# Designing an antibody Fv against HypC

This site on HypC, a bacterial hydrogenase assembly protein, mixes exposed hydrophobic side chains with a histidine and stretches of open loop backbone. A binder has to cover the greasy surface while finding partners for the polar groups it buries.

All structures and outcomes here are computed, and none comes from measured binding.

Target sequence: MCLAYPGKIKKIKGDKAMVDFSGIVKEVNISLAKVKAGDYVIVHAGFAIQKMTKEDAWAAIDLFAKN

Starting design: VH: QVQLVQSGAEVKKPGSSVKVSCKASGGAFYFAEIGWVRQAPGQGLEWVGSVITILDKANYARKFQGRVTITADKSSNIAYMELTSLRFEDTAVYYCARYEYSPPSDPGGPFSVYIGVWGQGTTVTVSS VL: QSALTQPPSASGSPGQSVTISCTGTYNDVRYSLPISWYQQHAGKVPKLMIFEVSKRASGVPDRFSGSKSGNTASLTVSGLQAEDEADYYCSSYNIKKLTTVFGGGTKLTVL

Predicted structure:
């Protein structure tokens, strides 16, 4: 498991969101970031800590798959 | 197996700067958090700062704010710590460290974040 | 901001138990993550012993245990052996600030 990995926000409820990590959906705390459904985020230790662009998120996912 | 190999010892004069390198092998450097911890002679461990590689996001202990810069070069898998305006009190062994984390044992509990791998240390001596 | 306070020293005879405390504000902040403990022998690199308050890192003997009560975490070394003589540090990570803090360290002496 990576320390910081991108995912896509699916559903939001309060301080939590369901986040899609390339087909695997997990609950994530979003209290540290202002996000909406469809946003890409870096998730660290169960928290969305920063938004990122779709392009940057997929570049990171692609780099992980190669390594 | 993750390994962290640091640059060699440095002797510096007060007022100068030092840049210590930390080369990571094994594991996914791009997604890592790399920290820097120092230890002055006879003293305890002191956190200097860290960087989250994918974000180029560095955070520093208040004591070092304005004097330290921590960076990561994703293409070479090397993290750097540069400390400027060196003082005698900056004499220490400087460790780089790779953070690890684990999901909670208890459902709904918090993740753990801790240091799993330490570099061998780089001695920086500030002397006239 | 967060400070972790440890006693500067602790001691025990072989076979006894010694407990090292780590007191701070990490319990009261939803963004302060669970305590970890590190052992450092003189002249050596620190080594992870305990994470998530009470979980032993791989290869750590079960005579090392961790616990928490209120804002105080404890490392207990039972069946004390000469090789346990070392410095011990607690540490906490803040996920909001992305910062780490260490306790001041406890020198454990085996008498």
């Amino acid at each position: 498991m990576c320390l910081a990995y991108p995912g896509k926000i699916k559903k939001i409820k309060g301080d939590k969101a369901m986040v899609d990590f390339s087909g695997i959906v997990k609950e994530v705390n979003i209290s540290l970031a202002k996000v909406k459904a469809g946003d890409y985020v870096i998730v660290h230790a169960g928290f969305a800590i920063q938004k990122m662009t779709k392009e940057d998120a997929w570049a990171a996912i692609d780099l992980f798959a190669k390594n | 197996q993750v390994q962290l190999v640091q640059s060699g010892a440095e002797v510096k004069k007060p007022g100068s700067s030092v840049k210590v390198s930390c080369k990571a092998s094994g594991g996914a450097f791009y997604f890592a958090e790399i920290g820097w911890v120092r230890q002055a002679p006879g003293q305890g461990l002191e956190w200097v700062g860290s960087v989250i590689t994918i974000l180029d996001k560095a955070n520093y202990a208040r004591k070092f704010q304005g004097r330290v810069t921590i960076t990561a070069d994703k293409s070479s898998n090397i993290a750097y710590m540069e400390l400027t305006s060196l003082r005698f009190e900056d004499t220490a062994v400087y460790y780089c460290a790779r953070y690890e984390y684990s999901p909670p044992s208890d459902p709904g509990g918090p993740f753990s974040v801790y240091i799993g791998v330490w570099g061998q240390g780089t001695t920086v001596t500030v002397s006239s | 901001q967060s400070a972790l306070t440890q006693p500067p020293s602790a001691s025990g005879s072989p076979g006894q138990s010694v407990t090292i405390s780590c007191t701070g504000t990490y319990n009261d902040v939803r963004y302060s993550l669970p305590i970890s403990w590190y052992q450092q022998h003189a002249g050596k690199v620190p080594k992870l012993m305990i994470f998530e308050v009470s979980k032993r890192a791989s290869g750590v003997p079960d005579r090392f245990s961790g616990s928490k009560s209120g804002n105080t975490a404890s490392l207990t070394v039972s069946g004390l052996q000469a090789e346990d003589e070392a410095d011990y540090y607690c540490s906490s990570y803040n996920i909001k600030k992305l910062t780490t803090v260490f306790g001041g360290g406890t020198k454990l002496t085996v008498l």

HC and LC mark the binder's heavy and light chains, and residues without either label belong to HypC. Numbering runs sequentially along each chain rather than following an antibody scheme. Each variant is built on the best design so far and compared with it.

## HC A32F/LC Y93V/LC K96T

HC Ala32 grazes Leu3, LC Tyr93 hydrogen-bonds to His44, and LC Lys96 rests on Leu32. Do these edits raise, lower or preserve predicted binding?

Result: They lower it sharply. The variant cannot be placed reliably on HypC, so its contacts offer no explanation.

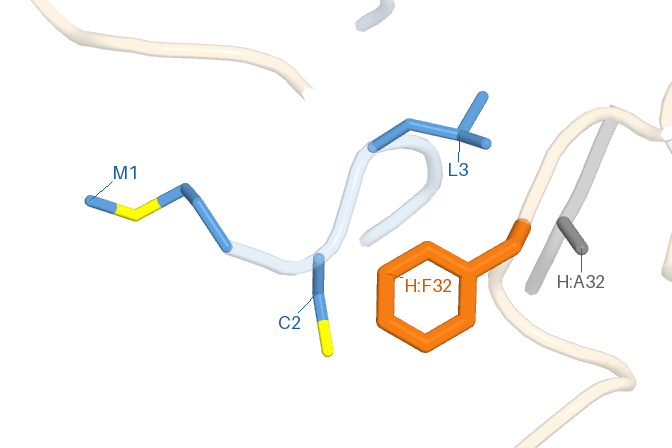
HC A32F near Met1, Cys2 and Leu3, with the old side chain gray, the new one orange and target residues blue. Each close-up shows one of several predicted models, with close polar atoms joined by dashes; some don't hold up in repeat predictions, and the text doesn't count them.

## HC Y99K/HC V113Y/LC Y31R

HC Tyr99 and HC Val113 lightly touch Leu3 and Ala45, respectively. LC Tyr31 hydrogen-bonds to Ser31 and covers Leu32 and Phe47. What happens to binding?

Result: Predicted binding deteriorates greatly. No dependable pose emerges, though two new positive charges near hydrophobic surface may be costly.

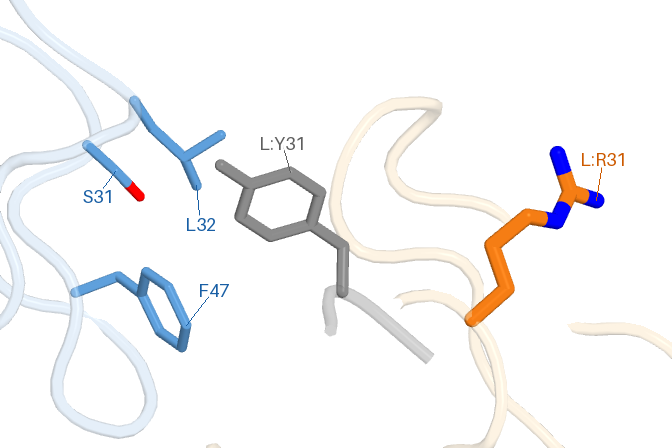
LC Y31R, laid onto the earlier design's pose, beside Ser31, Leu32 and Phe47.

## LC R30S

LC Arg30, in CDR-L1, forms a salt bridge with Asp15. True or false: serine would boost affinity?

Result: False; predicted affinity stays about level, and the edit is not kept. Serine makes no lasting contact, suggesting that the bridge adds little, as is common when water competes for both charges.

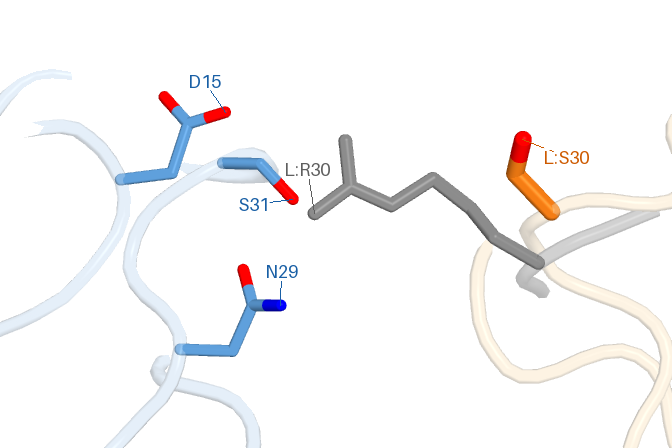
LC R30S near Asp15, Asn29 and Ser31.

## HC E33D

HC Glu33, in CDR-H1, hydrogen-bonds to His44. Is binding preserved with aspartate?

Result: No, predicted binding is reduced. HC Asp33 lies against Leu3 without bonding to His44, and HC Phe31 loses its backbone bond to Ala4. Aspartate keeps the charge but is one carbon shorter, so reach probably matters.

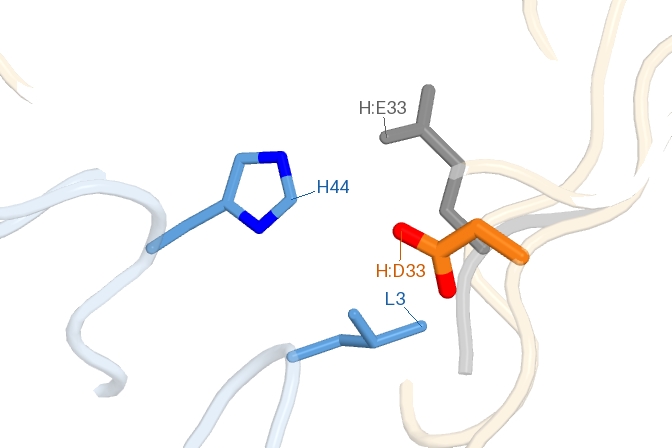
HC E33D beside Leu3 and His44.

## HC L55H/HC P103A/LC Y31H

HC Leu55 sits against Ile42 and Gln50, HC Pro103 against Met1, and LC Tyr31 against Ser31, Leu32 and Phe47. Is this variant an improvement or a regression?

Result: A predicted regression. HC His55 hydrogen-bonds to Gln50 but leaves Ile42, HC Ala103 loses Met1, and LC His31 retains only Leu32. The new bond probably cannot repay the lost hydrophobic cover.

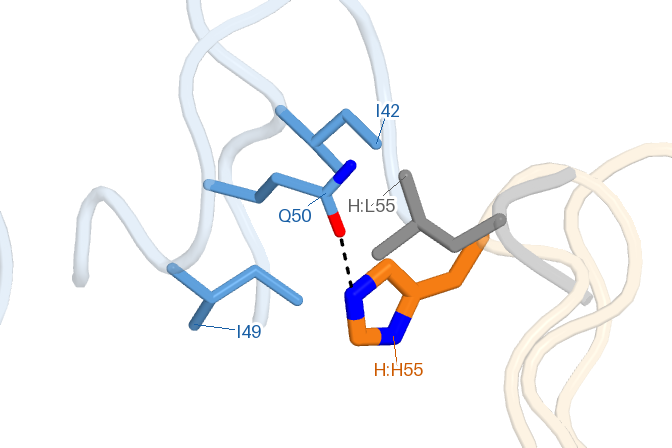
HC L55H among Ile42, Ile49 and Gln50.

## HC Y101W

HC Tyr101, in CDR-H3, lies along Met1, Cys2 and Leu3 and hydrogen-bonds to the Cys2 backbone. Does tryptophan reduce affinity?

Result: No, predicted affinity is about unchanged, and tyrosine stays. Tryptophan touches Cys2 and bonds to the backbones of Met1 and Leu3, apparently an even trade.

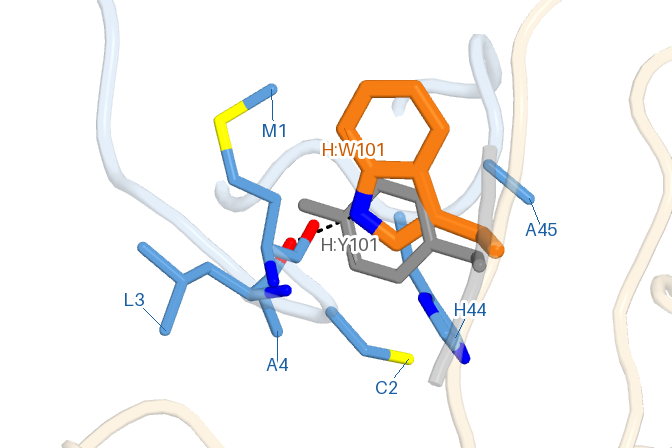
HC Y101W near Met1 through Ala4, His44 and Ala45.

## HC Y99S/LC R30N/LC Y93G

HC Tyr99 brushes Leu3, LC Arg30 pairs with Asp15, and LC Tyr93 bonds to His44. Do smaller residues raise, lower or preserve predicted binding?

Result: They lower it greatly. HC Ser99 and LC Gly93 make no stable contact, and LC Asn30 only grazes Phe47. Since losing LC Arg30 alone is tolerated, the missing tyrosines are the likelier cause.

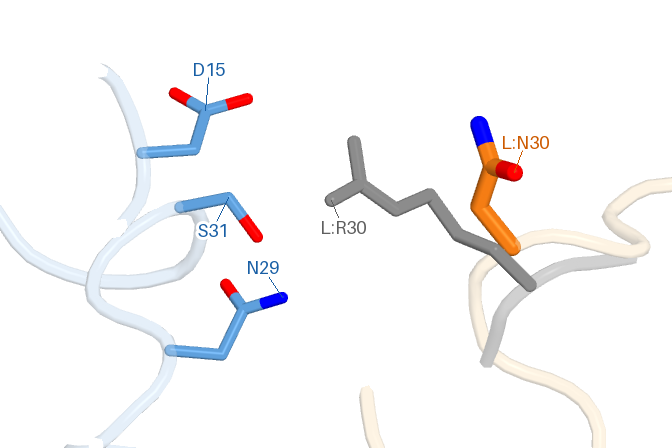
LC R30N near Asp15, Asn29 and Ser31.

## HC Y30F/HC L55I/LC I95R

HC Tyr30 meets the helix at Ala60 and Leu63, and HC Leu55 touches Ile42 and Gln50. LC Ile95 nestles among Leu32, His44 and Phe47. What happens to binding?

Result: It is predicted to deteriorate. Both HC replacements keep their partners. LC Arg95 bonds to the His44 backbone and keeps Phe47, but both it and LC Tyr31 lose Leu32. A long, charged side chain may disrupt this hydrophobic patch.

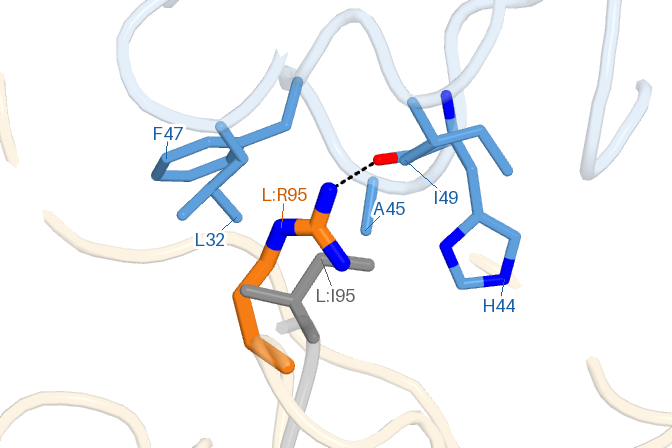
LC I95R among Leu32, His44, Ala45, Phe47 and Ile49.

## HC F31N

HC Phe31 contacts Cys2, Ala4, Tyr5, Ala60 and Phe64, and bonds backbone to backbone with Ala4. True or false: asparagine would boost affinity?

Result: True, predicted affinity goes up, making this the best design so far. HC Asn31 touches Leu3 and Phe64 and bonds to the Ala4 backbone. HC Tyr30 and HC Ile54 shift onto Phe64, while HC Ile52 gains His44. The benefit may lie in this repacking as much as in asparagine itself.

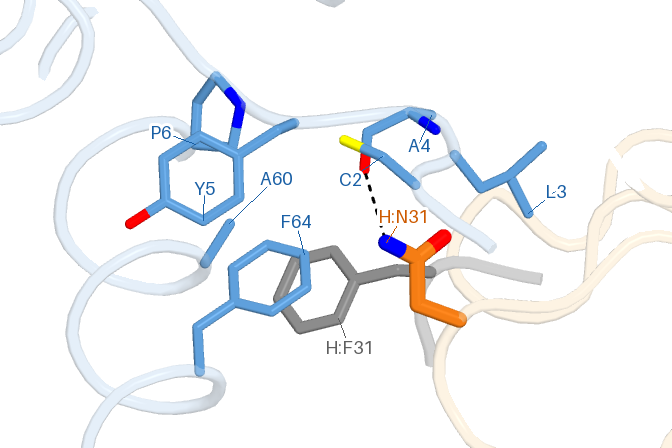
HC F31N near Cys2 through Pro6, Ala60 and Phe64.

## HC Y30D/HC N31D/LC R30P

HC Tyr30 now touches Phe64 and Asn67, HC Asn31 engages Leu3, Ala4 and Phe64, and LC Arg30 pairs with Asp15. Is binding preserved?

Result: No, predicted binding falls. Both aspartates lose Phe64, the Ala4 bond disappears, and the proline makes no lasting contact. Carboxylates probably suit this greasy surface poorly, and they cannot donate a hydrogen bond as an amide can.

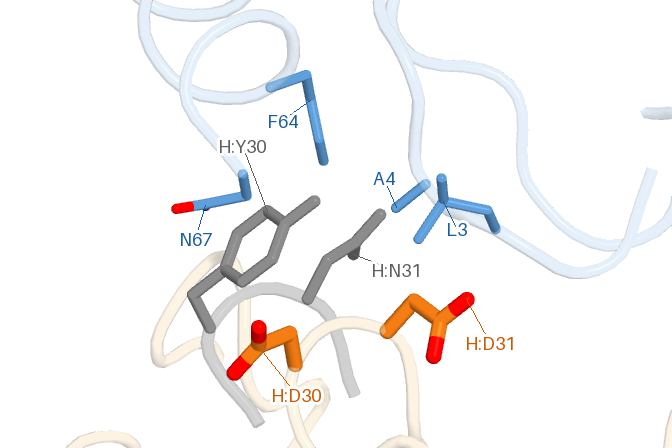
HC Y30D/HC N31D near Leu3, Ala4, Phe64 and Asn67.

## HC A28R/HC Y101E/HC P110L

HC Ala28 and HC Pro110 have no consistent target partner, while HC Tyr101 touches Met1, Cys2, Leu3 and His44. Is this an improvement or a regression?

Result: A predicted improvement, and all three edits carry forward. HC Arg28 reaches Phe64 and HC Leu110 covers Phe47. HC Glu101 keeps Met1 and Leu3 while hydrogen-bonding to His44 and the Ala45 backbone. Wider aromatic cover and better polar pairing may both help, but their shares cannot be separated.

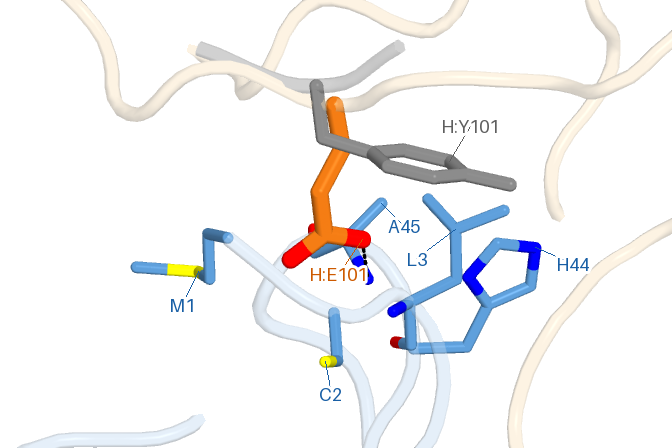
HC Y101E near Met1, Cys2, Leu3, His44 and Ala45.

## HC L55R/HC E101M/HC F111P

HC Leu55 touches Ile42 and Gln50, HC Glu101 bonds to His44 and Ala45, and HC Phe111 covers Ala45 and Gly46. Do these edits reduce affinity?

Result: Yes, predicted affinity drops steeply. HC Arg55 bonds to Gln50 but leaves Ile42, and HC Met101 trades glutamate's bonds for a backbone bond to Met1. HC Pro111 loses Gly46 and its neighbour HC Leu110 loses Phe47, perhaps because proline reshapes CDR-H3.

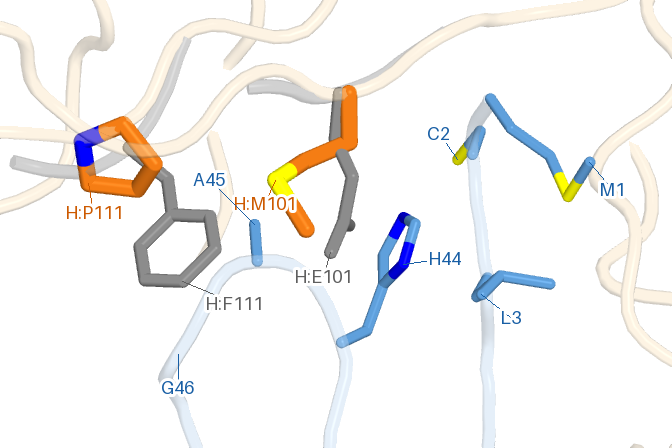
HC E101M/HC F111P near Met1 through Leu3 and His44 through Gly46.

## HC E33W/HC L55H/LC Y31T

HC Glu33 bonds to His44, HC Leu55 meets Ile42 and Gln50, and LC Tyr31 engages Ser31, Leu32 and Phe47. Do these edits raise, lower or preserve predicted binding?

Result: They lower it severely. HC Trp33 touches His44 without a hydrogen bond, and LC Thr31 scarcely reaches Leu32. These losses probably outweigh what HC His55 offers by touching Ile42 and Met52 and bonding to the Ala4 backbone.

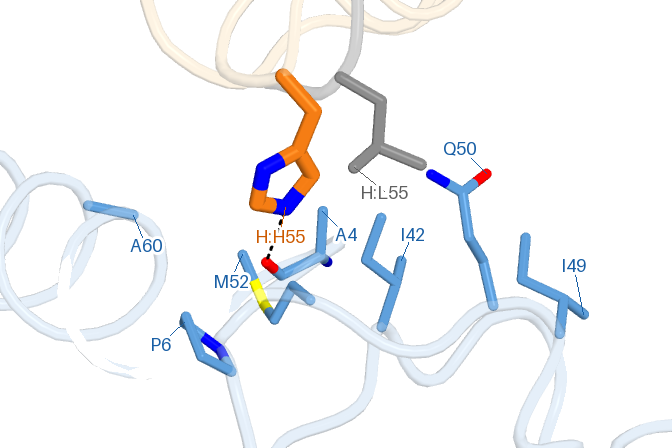
HC L55H with nearby residues including Ala4, Ile42, Gln50 and Met52.

## HC Y99H/LC Y31H/LC Y93H

HC Tyr99 skims Leu3, LC Tyr31 engages Ser31, Leu32 and Phe47, and LC Tyr93 bonds to His44. What happens to binding with three histidines?

Result: Predicted binding deteriorates sharply. HC His99 still skims Leu3 and LC His93 still bonds to His44, but HC Glu33 loses its His44 bond and LC His31 keeps only Leu32. The smaller, more polar rings may thin the packing and unsettle bonding around His44.

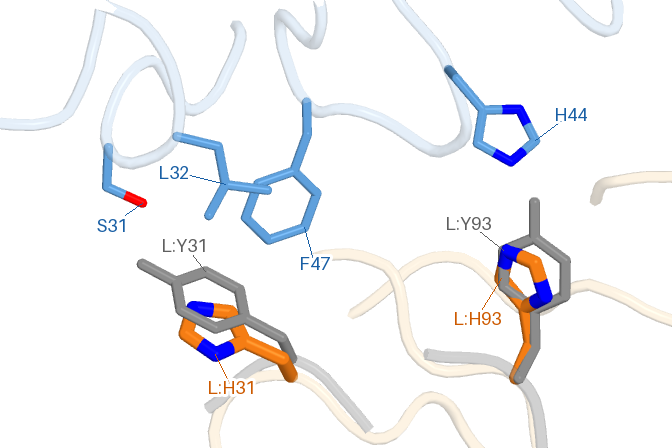
LC Y31H/LC Y93H beside Ser31, Leu32, His44 and Phe47.

## HC N31F/HC T53V/LC L33G

HC Asn31 now only hydrogen-bonds to the Ala4 backbone. HC Thr53 has no regular target contact, and LC Leu33 grazes Ala45. True or false: these edits would boost affinity?

Result: True, predicted affinity rises, and the edits are kept. HC Phe31 contacts Cys2, Tyr5, Ala60 and Phe64, with backbone bonds to Leu3 and Ala4. Neither HC Val53 nor LC Gly33 holds a contact, but HC Ile52 gains His44 and HC Leu55 gains Ile49. Since asparagine wins the earlier comparison, either the changed surroundings now suit phenylalanine or the other edits help indirectly.

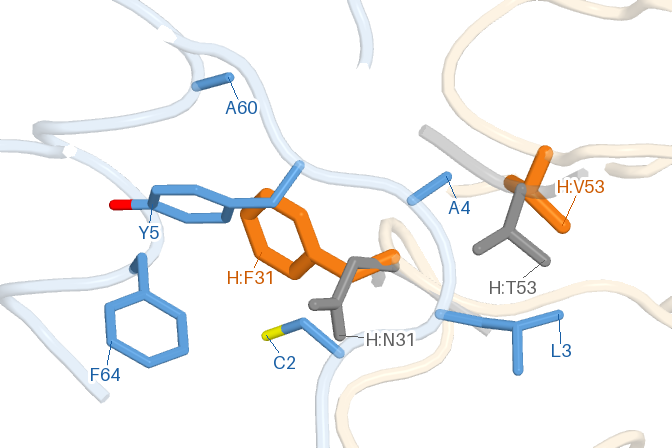
HC N31F/HC T53V with Cys2 through Tyr5, Ala60 and Phe64.

## What HypC asks of a binder

That last variant is the best overall, with a confidently modelled interface and far better predicted binding than the start. Its net edits are HC A28R/T53V/Y101E/P110L and LC L33G.

Final design: VH: QVQLVQSGAEVKKPGSSVKVSCKASGGRFYFAEIGWVRQAPGQGLEWVGSVIVILDKANYARKFQGRVTITADKSSNIAYMELTSLRFEDTAVYYCARYEESPPSDPGGLFSVYIGVWGQGTTVTVSS VL: QSALTQPPSASGSPGQSVTISCTGTYNDVRYSGPISWYQQHAGKVPKLMIFEVSKRASGVPDRFSGSKSGNTASLTVSGLQAEDEADYYCSSYNIKKLTTVFGGGTKLTVL

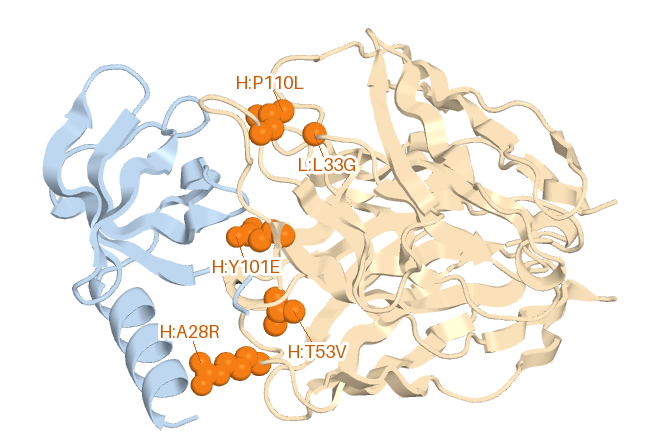
The final complex, with HypC pale blue, the binder pale orange and side chains that differ from the start as orange spheres.

At the polar centre, the predictions favor hydrogen-bonding side chains with enough reach: HC Glu33 and LC Tyr93 for His44, and HC Glu101 for the Ala45 backbone.

Around it, they favor aromatic or aliphatic cover. LC Tyr31, LC Ile95 and HC Leu110 surround Phe47, HC Phe111 lies over Ala45 and Gly46, HC Ile54 and HC Leu55 cover Ile42, and HC Tyr99 meets Leu3. HC Arg28 and HC Tyr30 lie along the helix. HC position 31 should bond to the Ala4 backbone, as phenylalanine or asparagine depending on context. The LC Arg30 salt bridge appears dispensable.

The predictions disfavor shortening HC Glu33. They also argue against acids at HC 30 and 31, arginine at HC 55 or LC 95, and replacing HC Tyr99, LC Tyr31 or LC Tyr93, although those warnings rest on combined edits.